# Editing a nanobody against a TfoX/Sxy family DNA transformation protein

Target, from Actinospicaceae (possibly one domain of the protein): MGTVIHGLSIDRAVNIGPVLSARLRSVGIESLEQLKRQGALEVWQLIAEQTPPEECVHTLLALEGAIRATRWTAIDQAERDRLVAAAGLDG

Starting nanobody, numbered sequentially along the chain: QVQLVESGGGLVQTGGSLRLSCAASGRTDSTHAYGWFRQAPGKEREFVSSINLSVGVTFYANSVKGRFTISRDNAKNTVYLQMNSLKAEDTAVYYCAARPRGAGYLRNPESYLYWGQGTQVTVSS

Backbone model:
Amino acid sequence: MGTVIHGLSIDRAVNIGPVLSARLRSVGIESLEQLKRQGALEVWQLIAEQTPPEECVHTLLALEGAIRATRWTAIDQAERDRLVAAAGLDG
Amino acid sequence: QVQLVESGGGLVQTGGSLRLSCAASGRTDSTHAYGWFRQAPGKEREFVSSINLSVGVTFYANSVKGRFTISRDNAKNTVYLQMNSLKAEDTAVYYCAARPRGAGYLRNPESYLYWGQGTQVTVSS
């Protein structure tokens, strides 16, 4: 029996498909509450270190969108640029 | 500012065990991970193990998987490294380090802002 998950299960969050959900669970993120508590950048670094993504920017934005309960494409460009810079991906 | 003090090092025979401790003090509320690194003479400092404090996920260098276990005691602000089945190649100075949230990969020493003074581990045959 797995751990009881409080809050929305991560596989039901906006932007989170089966592949990303599995990566999140591999670093202990099983719910949206856990993702919100850690923040998109921290969680992205954990999964990128554990299972390097094919498209790092899209994964980071997907996580931030999930936190905001919105499609990642709705995050405005200024905020996307800030996240990309914080992750070291703007090169 | 975070202060880190390692202890538990020493001389041990091949196959033996040691438990390292890292006592953290100061402003630890911004620390989101602790790591253990080691440095043998003439070599670069290398990653050994790390633990994320919020979700508890751990990382290990391949050379220590199955032999070393990182753990923590939140009540004491202490992180441990249990080292079993020690080998001569484990001989090194072991350092504890603290990483703030979002500072990079847990395996990367540049992600860690605060470092202890180190404790010597010597494994003899």

All structures and binding effects here are computed predictions, not experimental findings.

## H32S

The nanobody's His32, in CDR1, only grazes the target's Gln38. Would ordering H32S give a better binder than the starting design?

Result: No, it is predicted to be worse.

No reliable binding pose emerges, and so faint an original contact does not explain the loss.

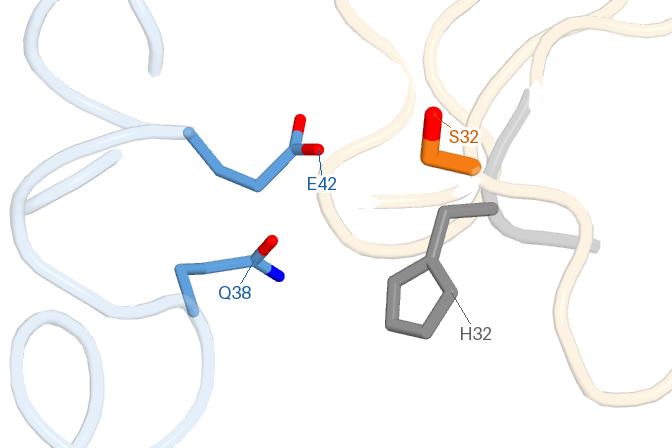
H32S near Gln38 and Glu42, with the old side chain in gray, the new one in orange and target residues in blue. The close-ups each come from a single predicted structure, whose polar contacts are dashed; the text follows the consensus of the predictions, so the two can differ.

## Y105L

Tyr105, in CDR3, lies against the target's Gln45, Ala48 and Glu49. Does Y105L make the nanobody stickier?

Result: No, it is modelled as less sticky.

Its placement is uncertain. In this parent sequence, the smaller leucine may not make up for the ring's broad contact with the target helix.

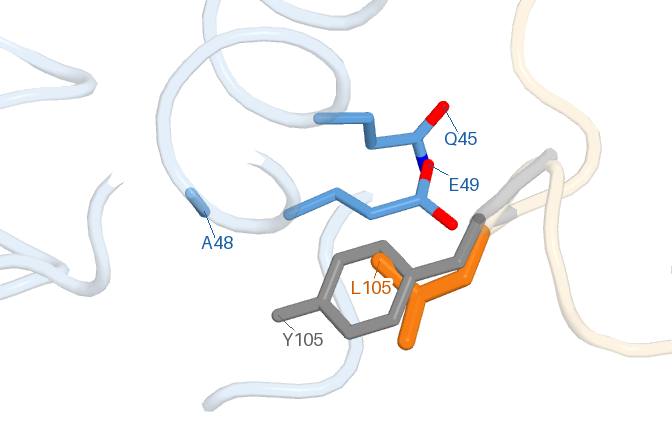
Y105L laid onto the parent's pose, beside target Gln45, Ala48 and Glu49.

## R99L, R101F and R107A

This variant replaces three CDR3 arginines. Arg99 forms a salt bridge with the target's Glu42 and a hydrogen bond to Gln45. Arg101 bonds to the backbone of Gln38 and rests on Glu42, while Arg107 makes a salt bridge and a backbone hydrogen bond with Glu49. Does the variant bind more tightly or more loosely than the parent sequence?

Result: More loosely, by prediction.

No dependable pose is found. Removing three positive charges from an acidic site is a plausible cause, though no single edit can be blamed.

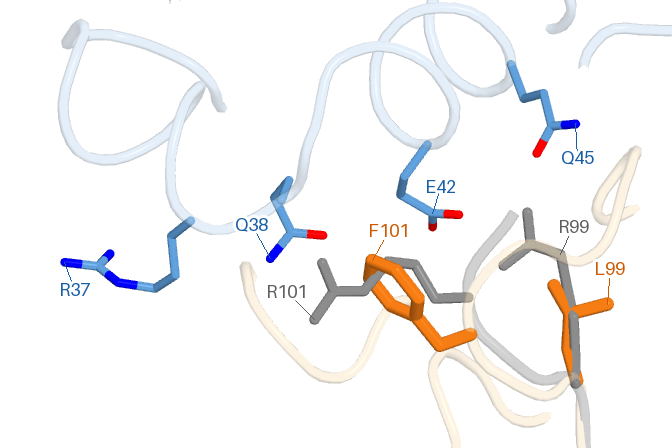
R99L and R101F laid onto the parent's pose, with target Arg37, Gln38, Glu42 and Gln45.

## R107Y

Here only Arg107 changes, a residue that lies along the target's Glu49 and pairs with its charge. Which binds more tightly, the R107Y variant or the parent sequence?

Result: The parent sequence is expected to.

The variant has no clear docking position. Tyrosine cannot form the salt bridge, and its long, rigid side chain may be poorly placed to offer a hydrogen bond instead.

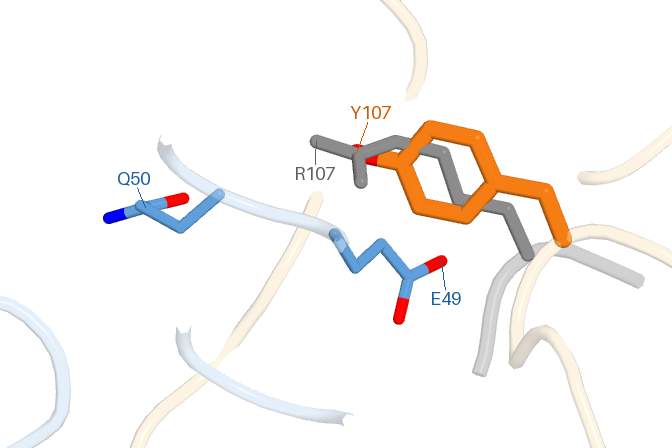
R107Y laid onto the parent's pose, near target Glu49 and Gln50.

## N52K, F59W and L106Y

In CDR2, Asn52 hydrogen-bonds to the target's Glu42, and Phe59 covers Leu46, Glu49 and Gln50. In CDR3, Leu106 touches Leu46 and bonds to Glu49 through its backbone. Would these edits give a better binder?

Result: No, a worse one is predicted.

The pose is unresolved. All three side chains grow, so crowding around Leu46 could be responsible.

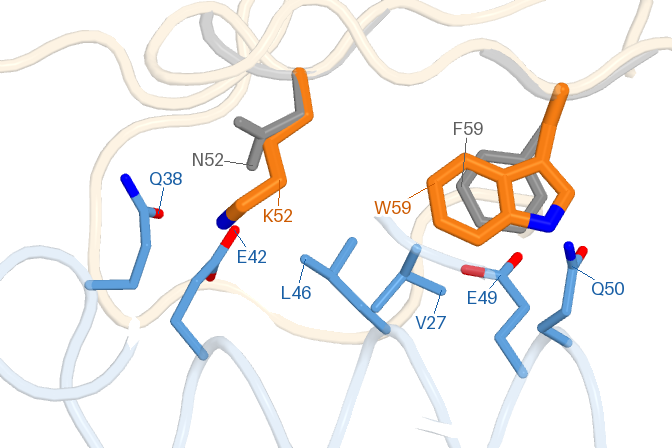
N52K and F59W laid onto the parent's pose, with target Val27, Gln38, Glu42, Leu46, Glu49 and Gln50.

## A103R

Ala103, in CDR3, just brushes the target's Gln45. Does A103R make the nanobody stickier?

Result: No, computed binding weakens.

No trustworthy pose appears, and the contacts offer no explanation. Extra positive charge is evidently not enough, even near an acidic surface.

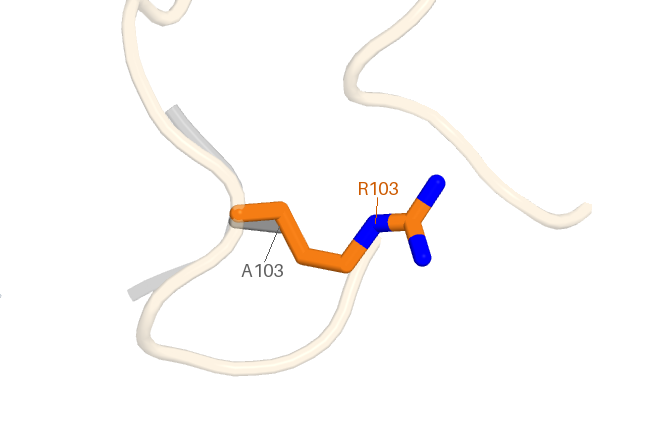
A103R laid onto the parent's pose, with no target residue close enough to draw.

## N52R, V57A and F59L

These edits all fall in CDR2, where Asn52 bonds to the target's Glu42, Val57 touches Val27, and Phe59 rests against Leu46, Glu49 and Gln50. Is binding tighter or looser?

Result: The prediction is looser.

The variant cannot be placed with confidence. Two hydrophobic side chains shrink while a compact polar one becomes long and charged, and any of these changes could spoil the fit.

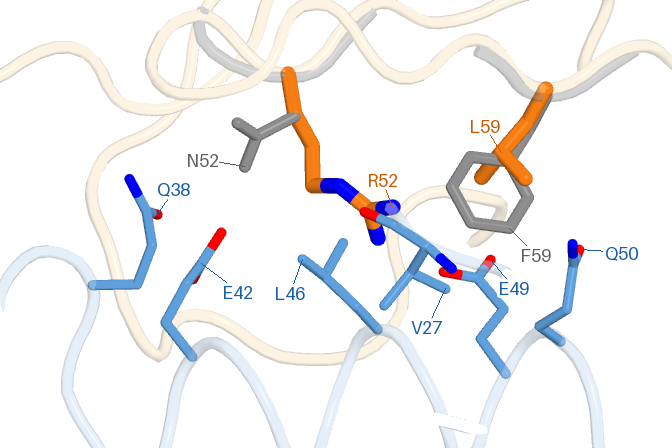
N52R and F59L laid onto the parent's pose, with target Val27, Gln38, Glu42, Leu46, Glu49 and Gln50.

## G104A

The backbone of Gly104, in CDR3, hydrogen-bonds to the target's Gln45. Which holds the target more tightly, the G104A variant or the parent sequence?

Result: The parent sequence, as modelled.

The variant's pose is doubtful. Glycine allows backbone angles that other residues resist, so even a methyl group may disturb the loop shape behind this bond.

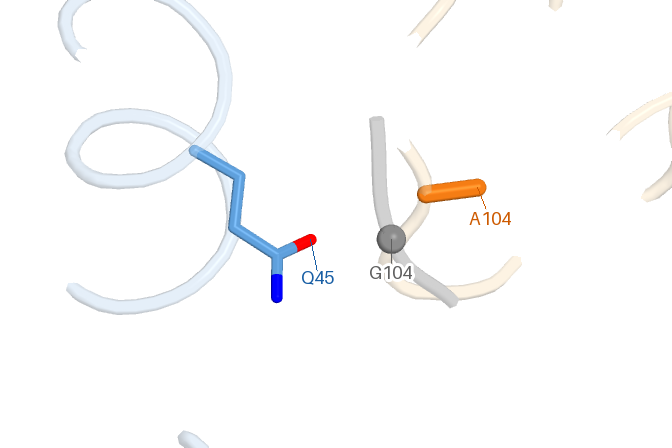
G104A beside target Gln45.

## S54D, G104D and R107D

Ser54, in CDR2, hydrogen-bonds to the target's Gln38. Gly104 bonds to Gln45, and Arg107 pairs with Glu49. Would aspartate at all three positions give a better binder?

Result: No, it is expected to be worse.

No convincing pose remains. Asp107 would face a like charge on Glu49 and the flexible glycine is gone, but these effects cannot be separated.

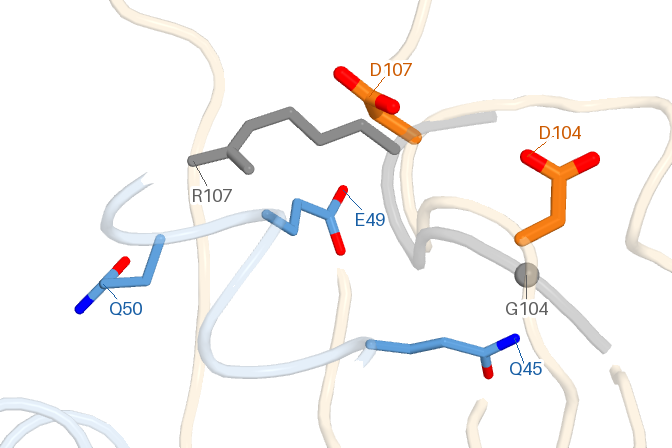
G104D and R107D laid onto the parent's pose, with target Gln45, Glu49 and Gln50.

## N52M

The amide of Asn52 offers a hydrogen bond to the target's Glu42. Does N52M make the nanobody stickier?

Result: No, it is predicted to be less sticky.

Its binding position is unclear. Methionine's side chain has no hydrogen-bond donor, which probably leaves the glutamate short of a partner.

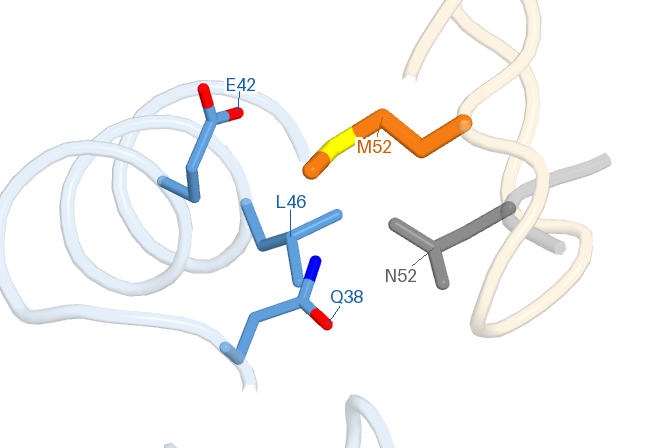
N52M near target Gln38, Glu42 and Leu46.

## N52H

This variant also replaces Asn52, the CDR2 partner of the target's Glu42. Does it bind more tightly or more loosely than the parent sequence?

Result: More tightly, by prediction, so N52H is carried forward.

His52 keeps the bond to Glu42 and adds contact with Leu46. A compact ring that both donates a hydrogen bond and covers a hydrophobic neighbor seems to suit this spot. Elsewhere, the nanobody's Val55 gains contact with Val27 and Ile29, and Arg101 bonds to the backbone of Arg37. Phe59 loses touch with Leu46, as does Tyr105 with Gln45.

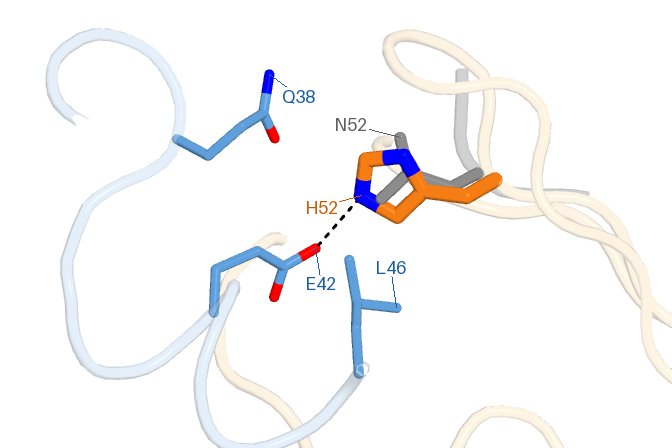
N52H near target Gln38, Glu42 and Leu46.

## L106H

Leu106 sits against the target's Leu46, with its backbone bonded to Glu49. Which binds more tightly, the L106H variant or the parent sequence?

Result: The parent sequence, by a wide predicted margin.

The variant has no credible pose. A polar ring is probably a poor substitute in this leucine-to-leucine contact.

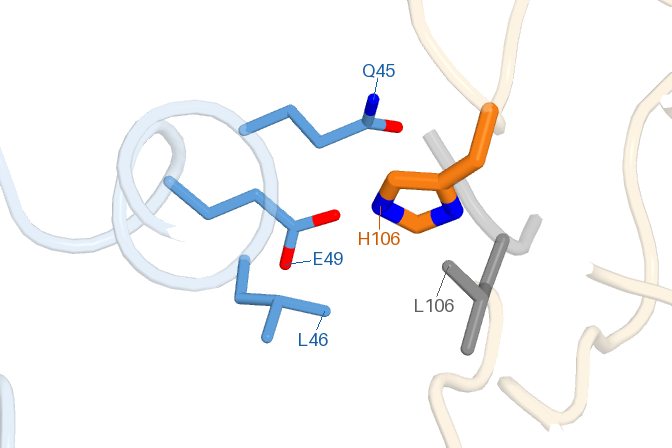
L106H with target Gln45, Leu46 and Glu49.

## G102D

Gly102, in CDR3, makes backbone hydrogen bonds to the target's Glu42 and Gln45. Would ordering G102D give a better binder?

Result: Yes, a better one is predicted, and G102D joins the parent sequence.

Asp102 keeps both bonds, touches Leu41 and adds a hydrogen bond to the backbone of Glu42. These gains appear to outweigh the nearby negative charge of Glu42 and the loss of the bond from Arg101 to the target's Arg37.

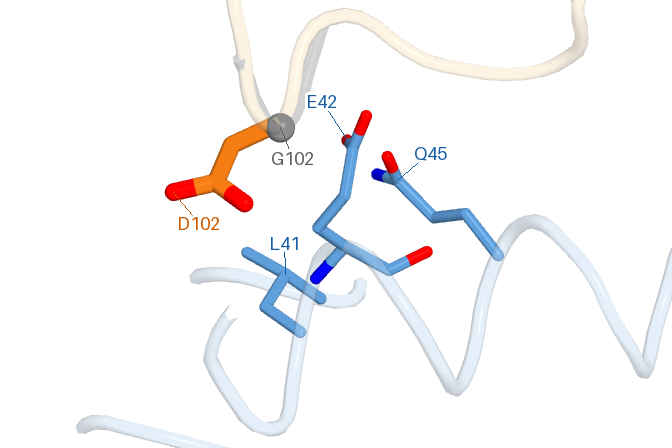
G102D with target Leu41, Glu42 and Gln45.

## D102R

Asp102 touches the target's Leu41 and bonds to Glu42 and Gln45, while sitting close to the like charge of Glu42. Does D102R make the nanobody stickier?

Result: No, it is modelled as far less sticky.

No reliable pose is found. Although arginine complements Glu42 in charge, it may be too long for a position that accommodates glycine and aspartate.

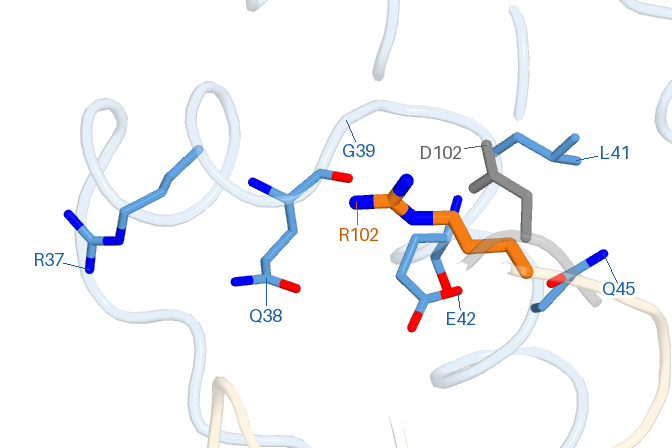
D102R laid onto the parent's pose, with target Arg37, Gln38, Gly39, Leu41, Glu42 and Gln45.

## H32S, Y105L and R107H

In the current parent sequence, His32 grazes the target's Gln38 and Glu42. Tyr105 touches Ala48 and Glu49 and hydrogen-bonds to Glu55, while Arg107 holds Glu49 through a salt bridge and hydrogen bonds. Is binding tighter or looser with all three edits?

Result: Tighter, by prediction, and all three are kept.

Ser32 hydrogen-bonds to Glu42. Leu105 rests on Gln45 and Ala48, giving up Glu49 and Glu55. His107 loses the salt bridge but still lies against Glu49, bonding through both side chain and backbone. Phe59 regains Leu46 and Leu106 now also touches Glu49, while Val55 leaves Val27 and Ile29.

H32S and Y105L each fared worse alone in the starting design, so their value seems to depend on the surrounding residues. None of the three can be credited individually.

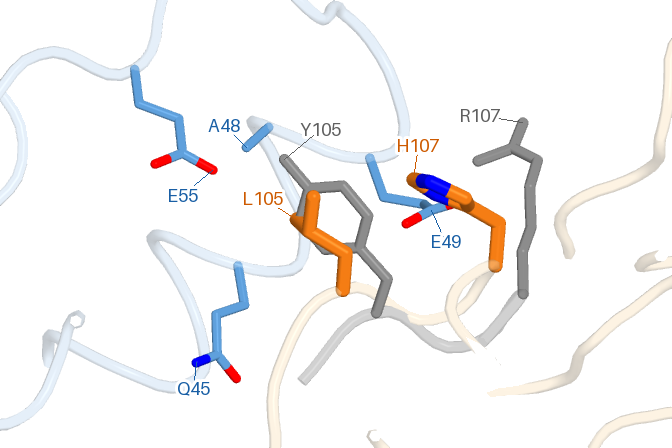
Y105L and R107H with target Gln45, Ala48, Glu49 and Glu55.

## D102F, G104Y and L105Y

Asp102 contacts the target's Leu41, Glu42 and Gln45. Gly104 bonds to Gln45, and Leu105 rests on Gln45 and Ala48. Which binds more tightly, this variant or the parent sequence?

Result: The parent sequence is expected to, by far.

The variant's placement is uncertain. Three aromatic rings may overcrowd this short stretch of CDR3. Earlier parents carried Tyr105, so suspicion leans toward the other two edits, though neither is isolated.

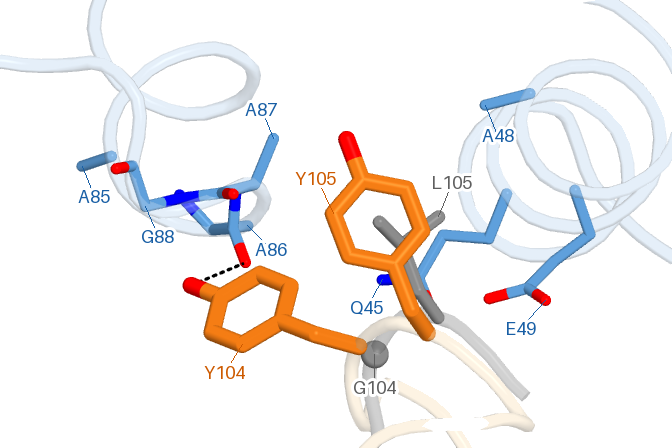
G104Y and L105Y with target Gln45, Ala48, Glu49, Ala85, Ala86, Ala87 and Gly88.

## S32R

Ser32 hydrogen-bonds to the target's Glu42. Would ordering S32R give a better binder?

Result: No, a far worse one is predicted.

Arg32 makes only faint contact with Gln38 and Glu42, forms no salt bridge, and the pose shifts. The nanobody's Val55 moves from Gly28 and Gln38 to Val27, Val57 moves from Val27 to Leu46, and His52 leans on Glu42. The long side chain probably cannot fit where serine bonded.

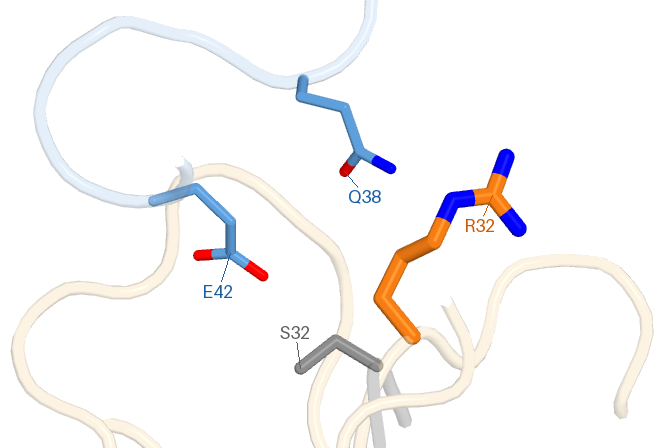
S32R near target Gln38 and Glu42.

## What this target wants from a binder

The best design carries H32S, N52H, G102D, Y105L and R107H. It is predicted to bind far better than the starting design, with moderate confidence in the modelled interface.

Final nanobody: QVQLVESGGGLVQTGGSLRLSCAASGRTDSTSAYGWFRQAPGKEREFVSSIHLSVGVTFYANSVKGRFTISRDNAKNTVYLQMNSLKAEDTAVYYCAARPRDAGLLHNPESYLYWGQGTQVTVSS

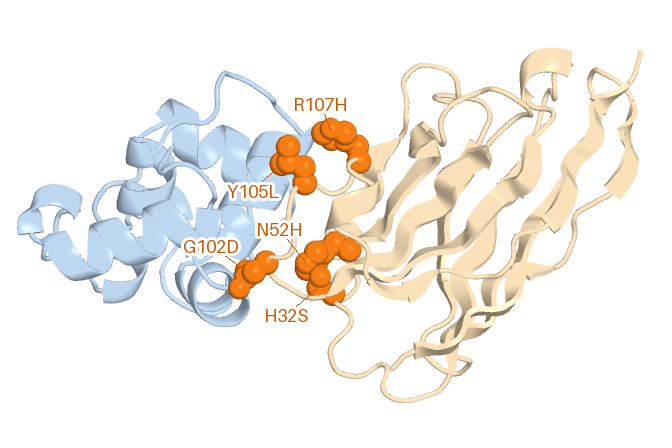
The final complex, with the target pale blue, the nanobody pale orange and side chains that differ from the start as orange spheres.

The predictions favor well-placed polar partners along the target's helical face. Glu42 takes hydrogen bonds from the nanobody's Ser32 and His52 and a salt bridge from Arg99, with Arg101 alongside. Gln38 bonds to Ser54 and Arg101, and Gln45 to Arg99 and the backbones of Asp102 and Gly104. Glu49 is held by His107 and the backbone of Leu106.

They also favor moderately sized hydrophobic cover: Phe59 and Leu106, joined by His52, on the target's Leu46, Leu105 on Ala48, and Val57 on Val27. Some of these assignments rest only on modelled contacts or grouped edits.

The predictions argue against replacing Gly104, putting histidine at 106 or methionine at 52, and removing the CDR3 arginines together. They also disfavor arginine at 32, 102 or 103. Despite the target's glutamates, side-chain fit and hydrogen-bond geometry appear to matter more than added positive charge.